# Shaping a Minibinder Against Killer Suppression Protein HigA

The site considered here on the bacterial killer suppression protein HigA posed a problem of mixed chemistry. Aromatic rings and other nonpolar groups lay among acidic side chains, spread across helices, strands and loops. A binder had to cover the nonpolar surfaces while leaving nearby charges with either water or a suitable partner. All structures and outcomes described here were predicted by a model, and none was measured experimentally.

The target sequence: MKITIPDKKLKKLCEEPSVAQKKLGAKAAEKLKSRLADLSAAQAVTELVAGRPHPVQPNKLGKSFYQKFYNFEHLFALDLNGGLRLVFQADVEPLPLKADESLDWSKVNQICIVFVGDYHD

The starting minibinder, 63 residues long: GVEEEAEELMKSPLSIEMIARQINYHKRRLASGQASEKKVAEYTTNVKVLEILLALKKAAAAQ

In silico complex, binder last:
Amino acid sequence: MKITIPDKKLKKLCEEPSVAQKKLGAKAAEKLKSRLADLSAAQAVTELVAGRPHPVQPNKLGKSFYQKFYNFEHLFALDLNGGLRLVFQADVEPLPLKADESLDWSKVNQICIVFVGDYHD
Amino acid sequence: GVEEEAEELMKSPLSIEMIARQINYHKRRLASGQASEKKVAEYTTNVKVLEILLALKKAAAAQ
């Protein structure tokens, strides 16, 4: 699927293995590379299997995550290592909303990576 | 108010690029016609906060 990474530091982290190893450690950097490969190959978010793929629930996030990512909606997470996560936002227009206004992730084929790290306090 | 909220969010490590993306994301949601009245109000407030935050981040970077 189409992946964009607007944050320059985050883009280097995702694209440069040495940056990922230094910042995250070798194991998490290896997982990050694997998760990015899975995302590139998938036609939609719901095809992902590795890393316990799940929508992010805003009411379950720590305050430091909210301070970092004020009002980011439609977030999805993949596990890396040791509590670290790869987090992305749906980047499709129009948004594929269900009748209950939740997002239908099976129709999401374009994403924006917004965070790599631990979002718990 | 919105000014106070934006000042609190200056503590966040959000980049100018990411703040600009979130402003555009909210504006697209408003333009799409998909949002409920409650969400329209929420997104309108969020855009105001994020625009002030963007201006604050840009001013800080120019110093």
């Amino acid at each position: 699927m189409k992946i964009t990474i607007p944050d320059k530091k985050l883009k280097k982290l995702c694209e440069e293995p040495s940056v990922a190893q230094k910042k995250l450690g070798a194991k998490a950097a290896e997982k990050l590379k694997s998760r990015l490969a899975d995302l590139s190959a998938a036609q939609a978010v719901t095809e992902l299997v590795a890393g316990r793929p799940h929508p992010v629930q805003p009411n379950k996030l720590g305050k430091s995550f909210y301070q970092k990512f004020y009002n980011f909606e439609h977030l999805f997470a993949l596990d890396l290592n040791g509590g670290l996560r790869l987090v992305f936002q749906a980047d499709v227009e129009p948004l594929p909303l269900k009748a209950d206004e939740s997002l239908d992730w099976s129709k999401v084929n374009q994403i924006c990576i917004v965070f790599v790290g631990d979002y718990h306090d | 108010g919105v000014e106070e909220e934006a000042e609190e969010l200056m503590k966040s490590p959000l980049s100018i690029e990411m703040i600009a993306r979130q402003i555009n994301y909210h504006k697209r949601r408003l333009a799409s016609g998909q949002a409920s009245e409650k969400k329209v109000a929420e997104y309108t407030t969020n855009v105001k906060v994020l625009e002030i935050l963007l201006a604050l981040k840009k001013a800080a970077a120019a110093q």

The binder's second helix lay across target residues P6, F72, Q89 and D91. Its first and third helices met target Y70, and the third also reached target E73. Each step introduced one or more mutations into the current lead, the best design so far, and was judged against it.

## The central helix and its flanks

In step 1, the binder was changed by S12T. What followed for predicted binding was essentially no net effect. Binder S12, in the loop after the first helix, had hydrogen-bonded to the backbone of target Q67. Threonine instead rested against target F65, while binder M18 and V49 lost their respective contacts with target F72 and Y70. The new packing may have offset these losses. The starting design remained the lead.

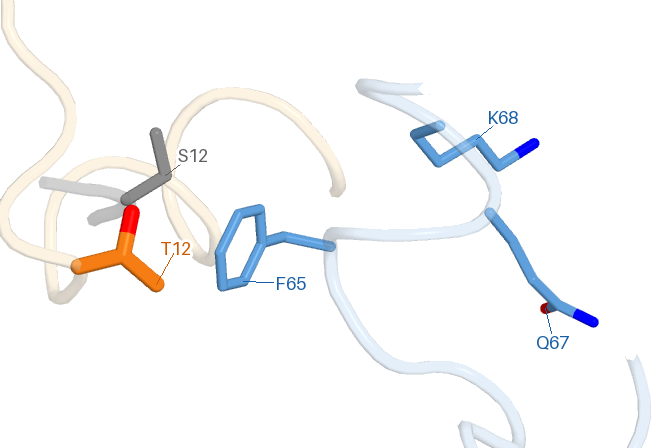
Binder mutation S12T is shown with the old side chain in gray, the new one in orange, and target F65, Q67 and K68 in blue. The close-ups each come from a single predicted structure, whose polar contacts are dashed; some don't hold up in repeat predictions, and the text doesn't count them.

In step 2, modelled engagement of the target by the R21Y variant intensified greatly. On the binder's second helix, R21 had formed a salt bridge with target D91, hydrogen-bonded to Q89 and touched C112. Tyrosine kept the C112 contact, hydrogen-bonded to D91 and added packing against target P6. A flat ring probably suited the nonpolar surfaces of proline and cysteine better than a flexible, charged chain, which is costly to remove from water. This variant became the current lead.

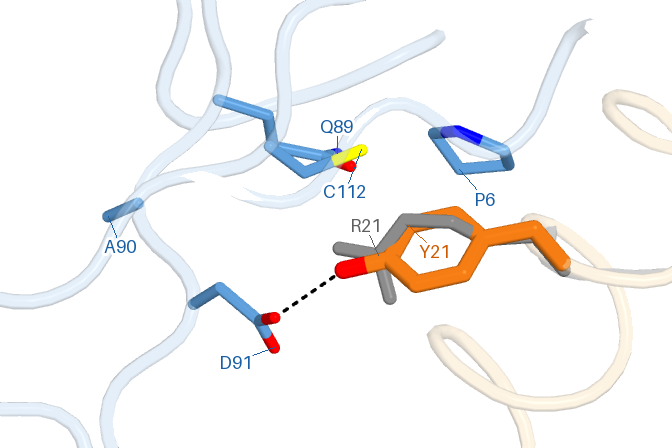
Binder mutation R21Y is shown among target P6, Q89, A90, D91 and C112.

With T45E, in step 3, the design likely ranked below the current lead in predicted binding. Binder T45, on the third helix, had only grazed target Y70, and glutamate found no lasting partner. The contacts did not explain the decline, although extra negative charge on a helix facing target E73 may have been unfavorable.

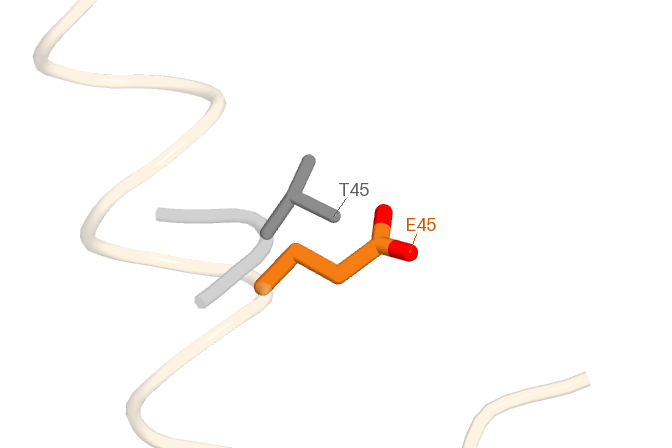
Binder mutation T45E is shown with no target residue close enough to be drawn.

Grafting S12Y onto the current lead in step 4 loosened its predicted grip on the target. Like threonine, tyrosine exchanged the hydrogen bond to the backbone of target Q67 for contact with F65. Since that exchange had been tolerated earlier, the ring's bulk in this binder loop was a likelier cause than the missing bond.

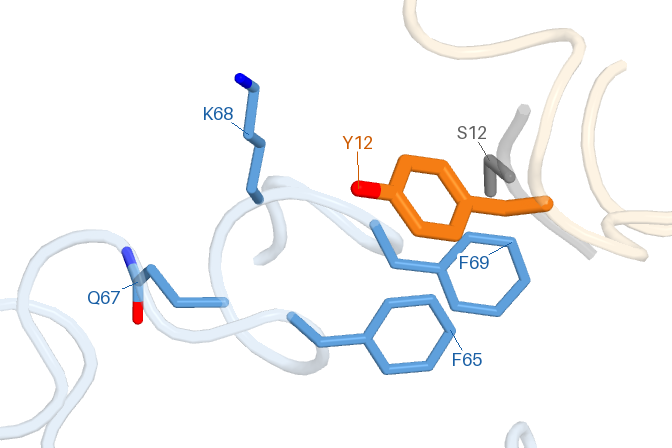
Binder mutation S12Y is shown beside target F65, Q67, K68 and F69.

Step 5 tried S36Y with Y43N; binding dropped, according to the model. In the binder's second loop, Y36 settled against target E101, which serine had scarcely reached. On the third helix, the short N43 barely met target E73, where tyrosine had supplied both packing and a hydrogen bond. Binder R29 gained contacts with target E73 and H74. Losing Y43 was a plausible cause, but the mutations were not tested separately.

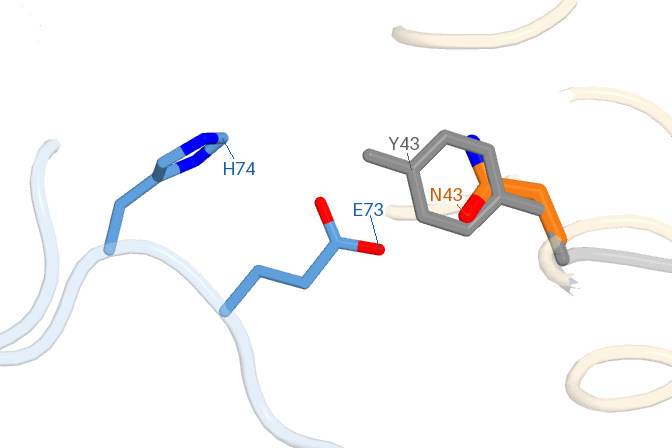
Binder mutation Y43N is shown with target E73 and H74.

All told, the variant of step 6, carrying Y21I and N46T, was predicted to bind more weakly. Binder I21 still touched target P6 but no longer reached C112 or D91. On the third helix, T46 stayed against target Y70, with its hydrogen bond moving from Y70 to N71, and binder H26 gained a bond to the N71 backbone. Branched isoleucine may have covered the patch less fully than a ring, though either mutation could have been responsible.

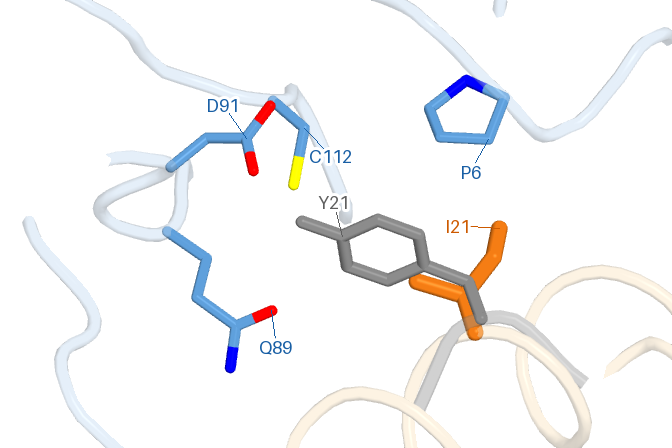
Binder mutation Y21I is shown with target P6, Q89, D91 and C112.

## The nonpolar patches and target E73

In step 7, the binder was changed by L14A, and predicted binding was impaired. In the current lead, L14 reached from the first loop to target F72. Alanine only brushed target F69, although binder Y21 gained packing against target D91. A methyl group was probably too small to shield the F72 ring from water as leucine had.

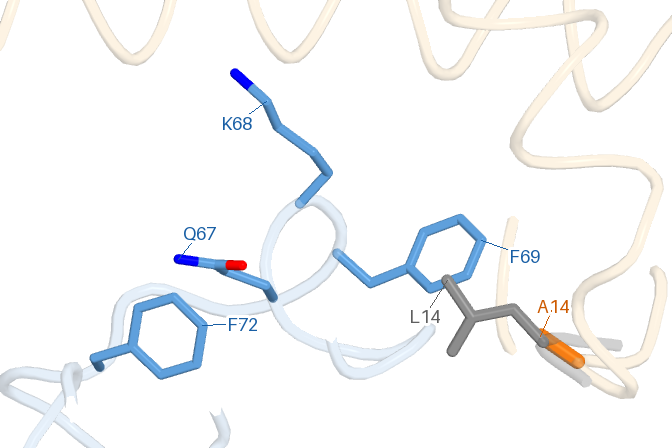
Binder mutation L14A is shown near target Q67, K68, F69 and F72.

In step 8, computed engagement by the variant combining K39G and Y43R waned sharply. Both positions lay on the binder's third helix, facing target E73. Glycine removed the salt bridge made by K39, while R43 formed one in place of tyrosine's hydrogen bond and packing. Binder R28 also lost its salt bridge with target E93. Reduced packing and glycine's tendency to destabilize helices may both have contributed.

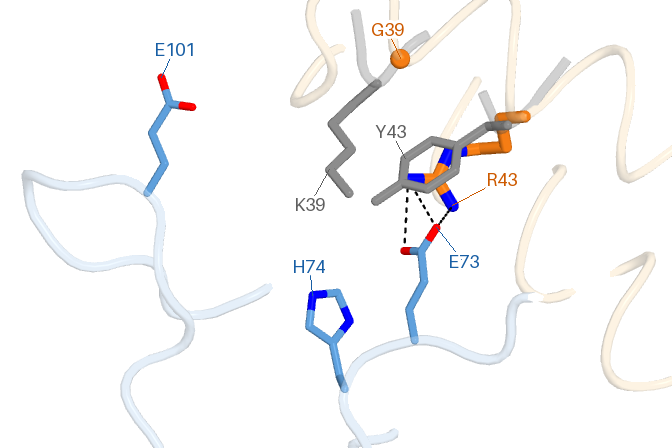
Binder mutations Y43R and K39G are shown with target E73, H74 and E101.

With Y21F, in step 9, the design likely ranked alongside the current lead in predicted binding. Removing the hydroxyl eliminated the hydrogen bond to target D91 but preserved packing against P6 and C112. This clean comparison suggested that the ring, more than the hydrogen bond, accounted for the gain in step 2. The lead kept Y21.

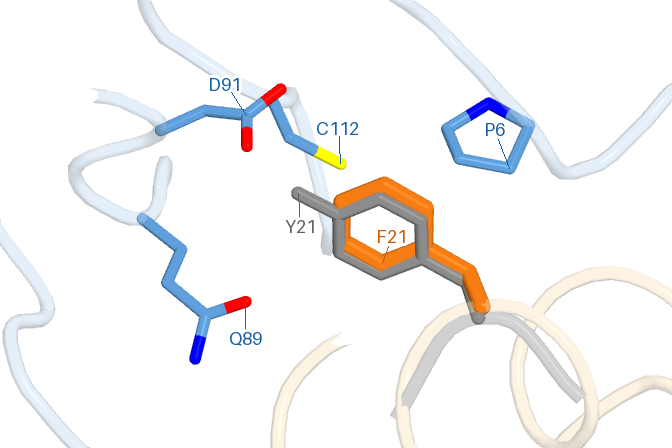
Binder mutation Y21F is shown among target P6, Q89, D91 and C112.

Introducing Y43K into the current lead in step 10 loosened its modelled grip. Lysine formed a salt bridge with target E73, but tyrosine's packing and hydrogen bond disappeared, as did the bridge from binder K39. New contacts from binder Y25 to the target A90 backbone and from binder H26 to E73 did not compensate. The added charge apparently displaced an existing partner at the price of a useful ring.

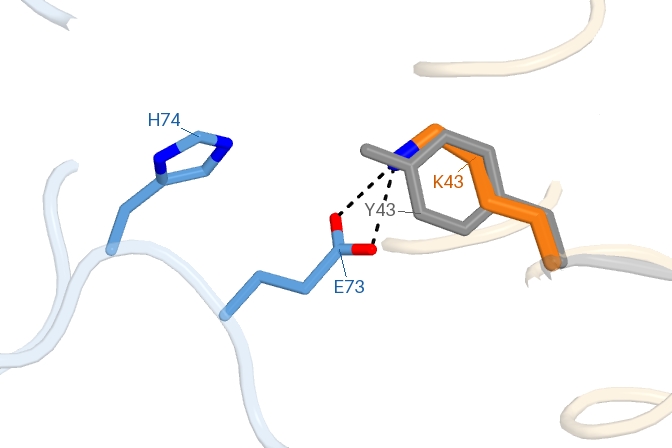
Binder mutation Y43K is shown beside target E73 and H74.

## The target surfaces around L95 and Y70

Step 11 tried S12T with Q34R; binding fell, according to the model. Binder T12 lay against target Q67 without serine's hydrogen bond. In the binder's second loop, R34 preserved glutamine's bond to the backbone of target L95 but lost its contact with L97. Q34R was the likelier cause, since S12T alone had changed little, although that test had used the starting design.

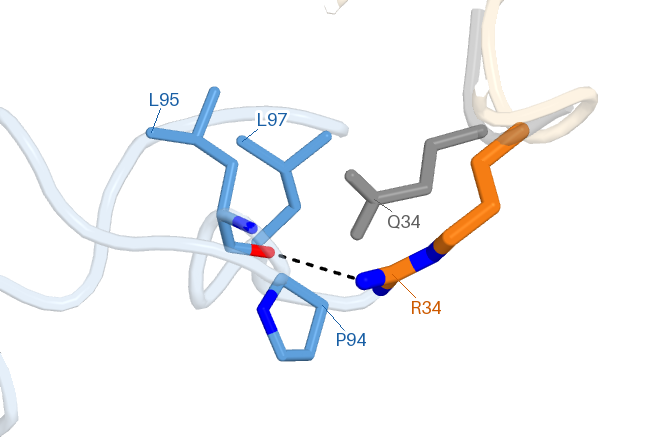
Binder mutation Q34R is shown with target P94, L95 and L97.

Overall, the E5Y variant of step 12 was expected to bind more weakly. In the current lead, E5 on the first helix hydrogen-bonded to target Y66. Tyrosine gave up that bond and merely skimmed target Y70. Binder L50 also lost contact with Y70, while binder N46 gained packing against target N71. The new ring seemed to disturb nearby packing without finding a snug place of its own.

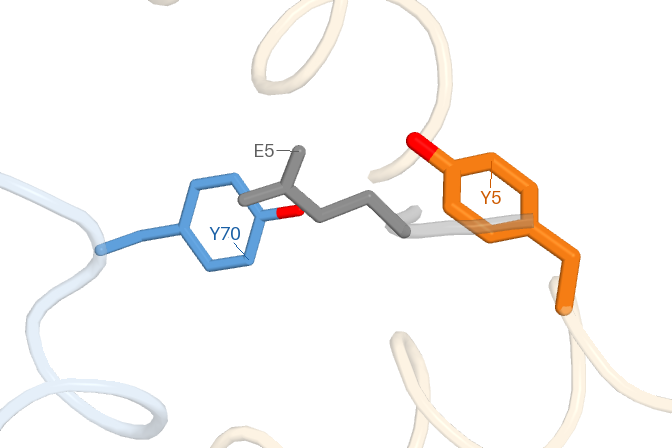
Binder mutation E5Y is shown near target Y70, with the old binder laid onto the new pose.

In step 13, the binder was changed by Y25N and V49Y. What followed was a large impairment of predicted binding. Binder Y25, on the second helix, had hydrogen-bonded to target H74 and lain against Q89, whereas asparagine hardly reached Q89 or E73. On the third helix, Y49 lost valine's contact with target Y70 and found no stable replacement. Binder Q34 also lost its bond to target L95, though binder R29 gained a salt bridge with E73. Disrupting separate patches together could explain the size of the decline, but each mutation's share remained unknown.

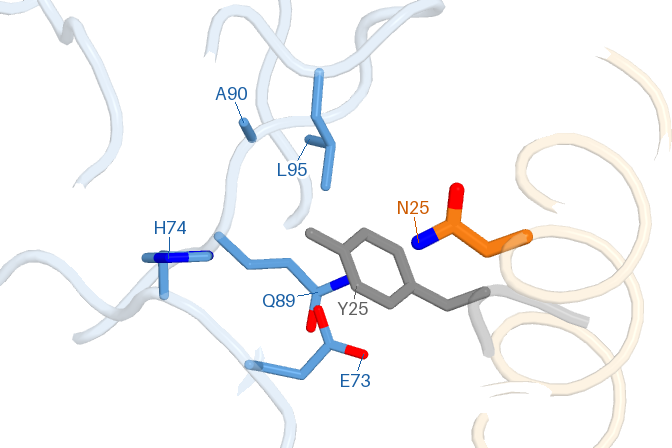
Binder mutation Y25N is shown among target E73, H74, Q89, A90 and L95.

In step 14, predicted engagement by the R29E variant waned. Binder R29, on the second helix, had paired with target E93 and leaned against L95. Glutamate retained the L95 contact but lost the salt bridge, while binder Y25 gained a bond to the target A90 backbone. Reversing the charge probably turned attraction to this acidic loop into repulsion.

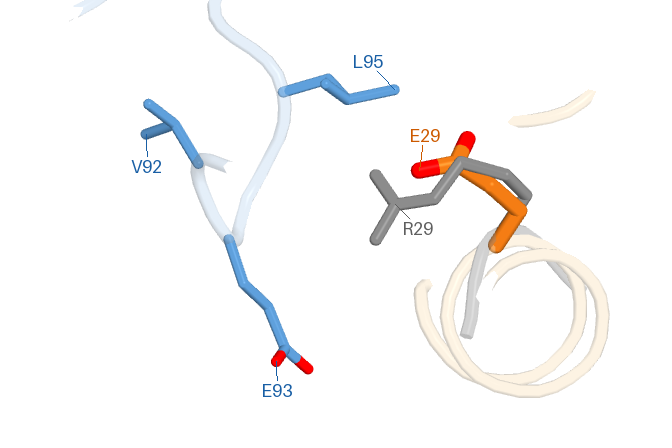
Binder mutation R29E is shown beside target V92, E93 and L95.

## Polar contacts at target D7, N71 and Q89

With S15T and V49I, in step 15, the design likely ranked far below the current lead in predicted binding. In the binder's first loop, T15 kept serine's hydrogen bond to target D7 and added packing against it. Binder I49 touched target Y70 as valine had. Each mutation added only one carbon, and the contacts did not explain so large a decline.

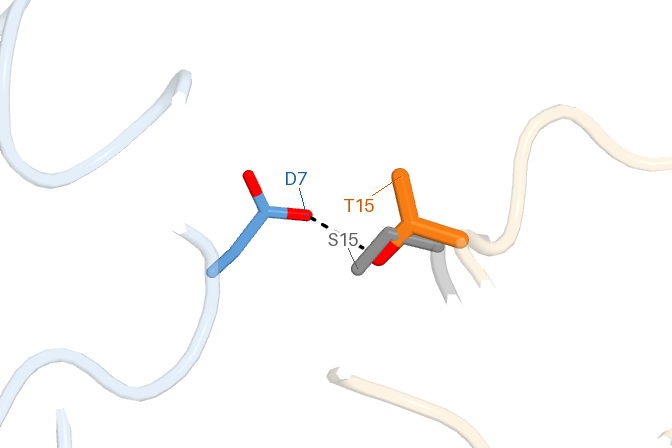
Binder mutation S15T is shown with target D7.

Grafting E5Q and N46R onto the current lead in step 16 improved its predicted grip. Binder Q5 lost the hydrogen bond to target Y66 and only grazed Y66 and Y70. Binder N46 had both touched and hydrogen-bonded to Y70. Arginine gave up that bond but extended along target Y70, N71 and E73, bonding to the N71 backbone and forming a salt bridge with E73. Binder H26 also gained contact with target F72.

Unlike lysine at binder position 43, R46 reached E73 while K39 and Y43 kept their contacts. That made N46R the more plausible source of the gain, although no variant isolated it. Both mutations were carried forward with R21Y in the new lead.

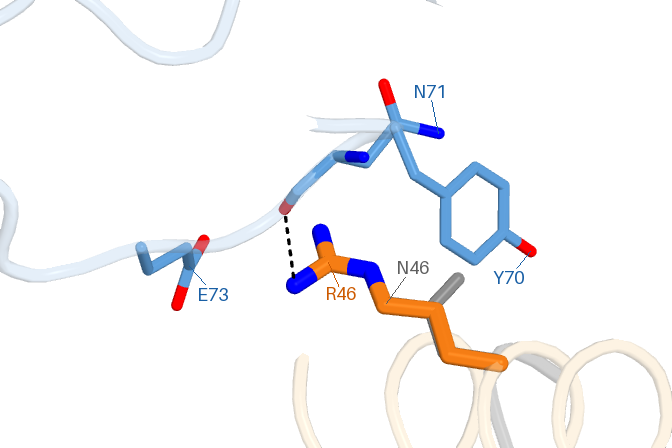
Binder mutation N46R is shown with target Y70, N71 and E73.

Step 17 tried Q22E with Q34R; binding dropped steeply, according to the model. On the binder's second helix, E22 retained glutamine's packing against target F72 and hydrogen bond to Q89. Binder R34 lost the contacts with target L95 and L97 and only brushed P94. Binder L9 also parted from target Y66, and binder H26 and L50 from F72. Partly burying a charge beside F72 may have been costly, but Q34R had appeared in an earlier decline too, so neither could be singled out.

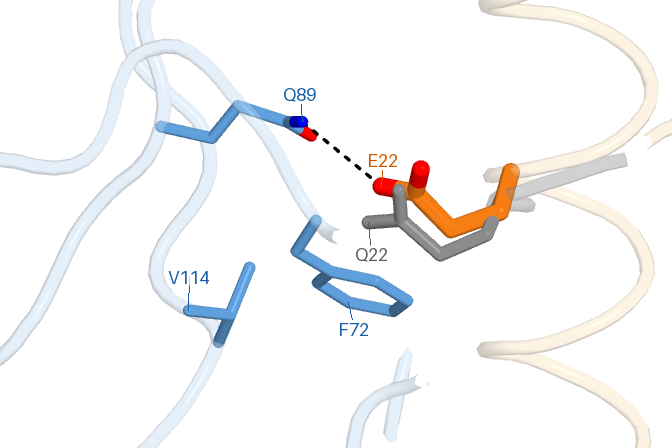
Binder mutation Q22E is shown among target F72, Q89 and V114.

## The interface as a whole

The best design overall came from step 16 and carried E5Q, R21Y and N46R. It was predicted to bind far better than the starting design, and its interface was modelled with confidence.

Its sequence: GVEEQAEELMKSPLSIEMIAYQINYHKRRLASGQASEKKVAEYTTRVKVLEILLALKKAAAAQ

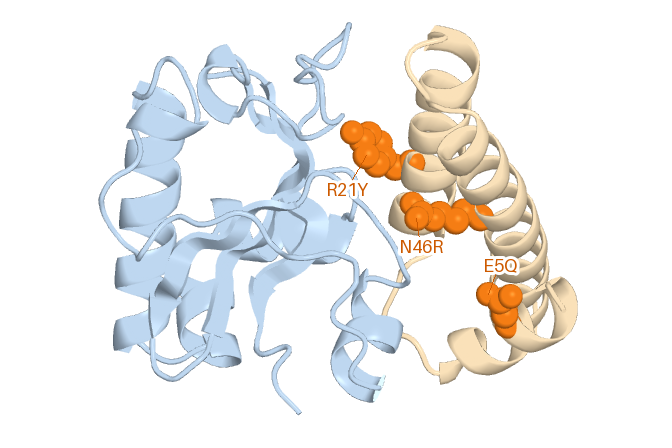
The whole final complex is shown with the target in pale blue, the binder in pale orange, and the side chains changed by E5Q, R21Y and N46R as orange spheres.

The predictions favored an aromatic ring, either tyrosine or phenylalanine, at binder position 21 against target P6 and C112. They also favored leucine over alanine at position 14 against target F72, and a positive side chain at position 29 near target E93. Around target E73, the preferred arrangement combined the ring of binder Y43 with the long, positive side chains of K39 and R46.

Support for K39 and R46 came only from paired mutations. The same caution applied to keeping binder Y25 against target H74 and Q89, neutral Q22 beside target F72, Q34 along target L95 and L97, and the small S15 and V49 beside target D7 and Y70, respectively.

The predictions disfavored glutamate at binder positions 29 and 45, bulky tyrosine at positions 5 and 12, and trading the ring at position 43 for a charge. On the whole, they favored rings where the target offered a surface to lie against, and positive charges that reached its acidic residues without displacing existing partners.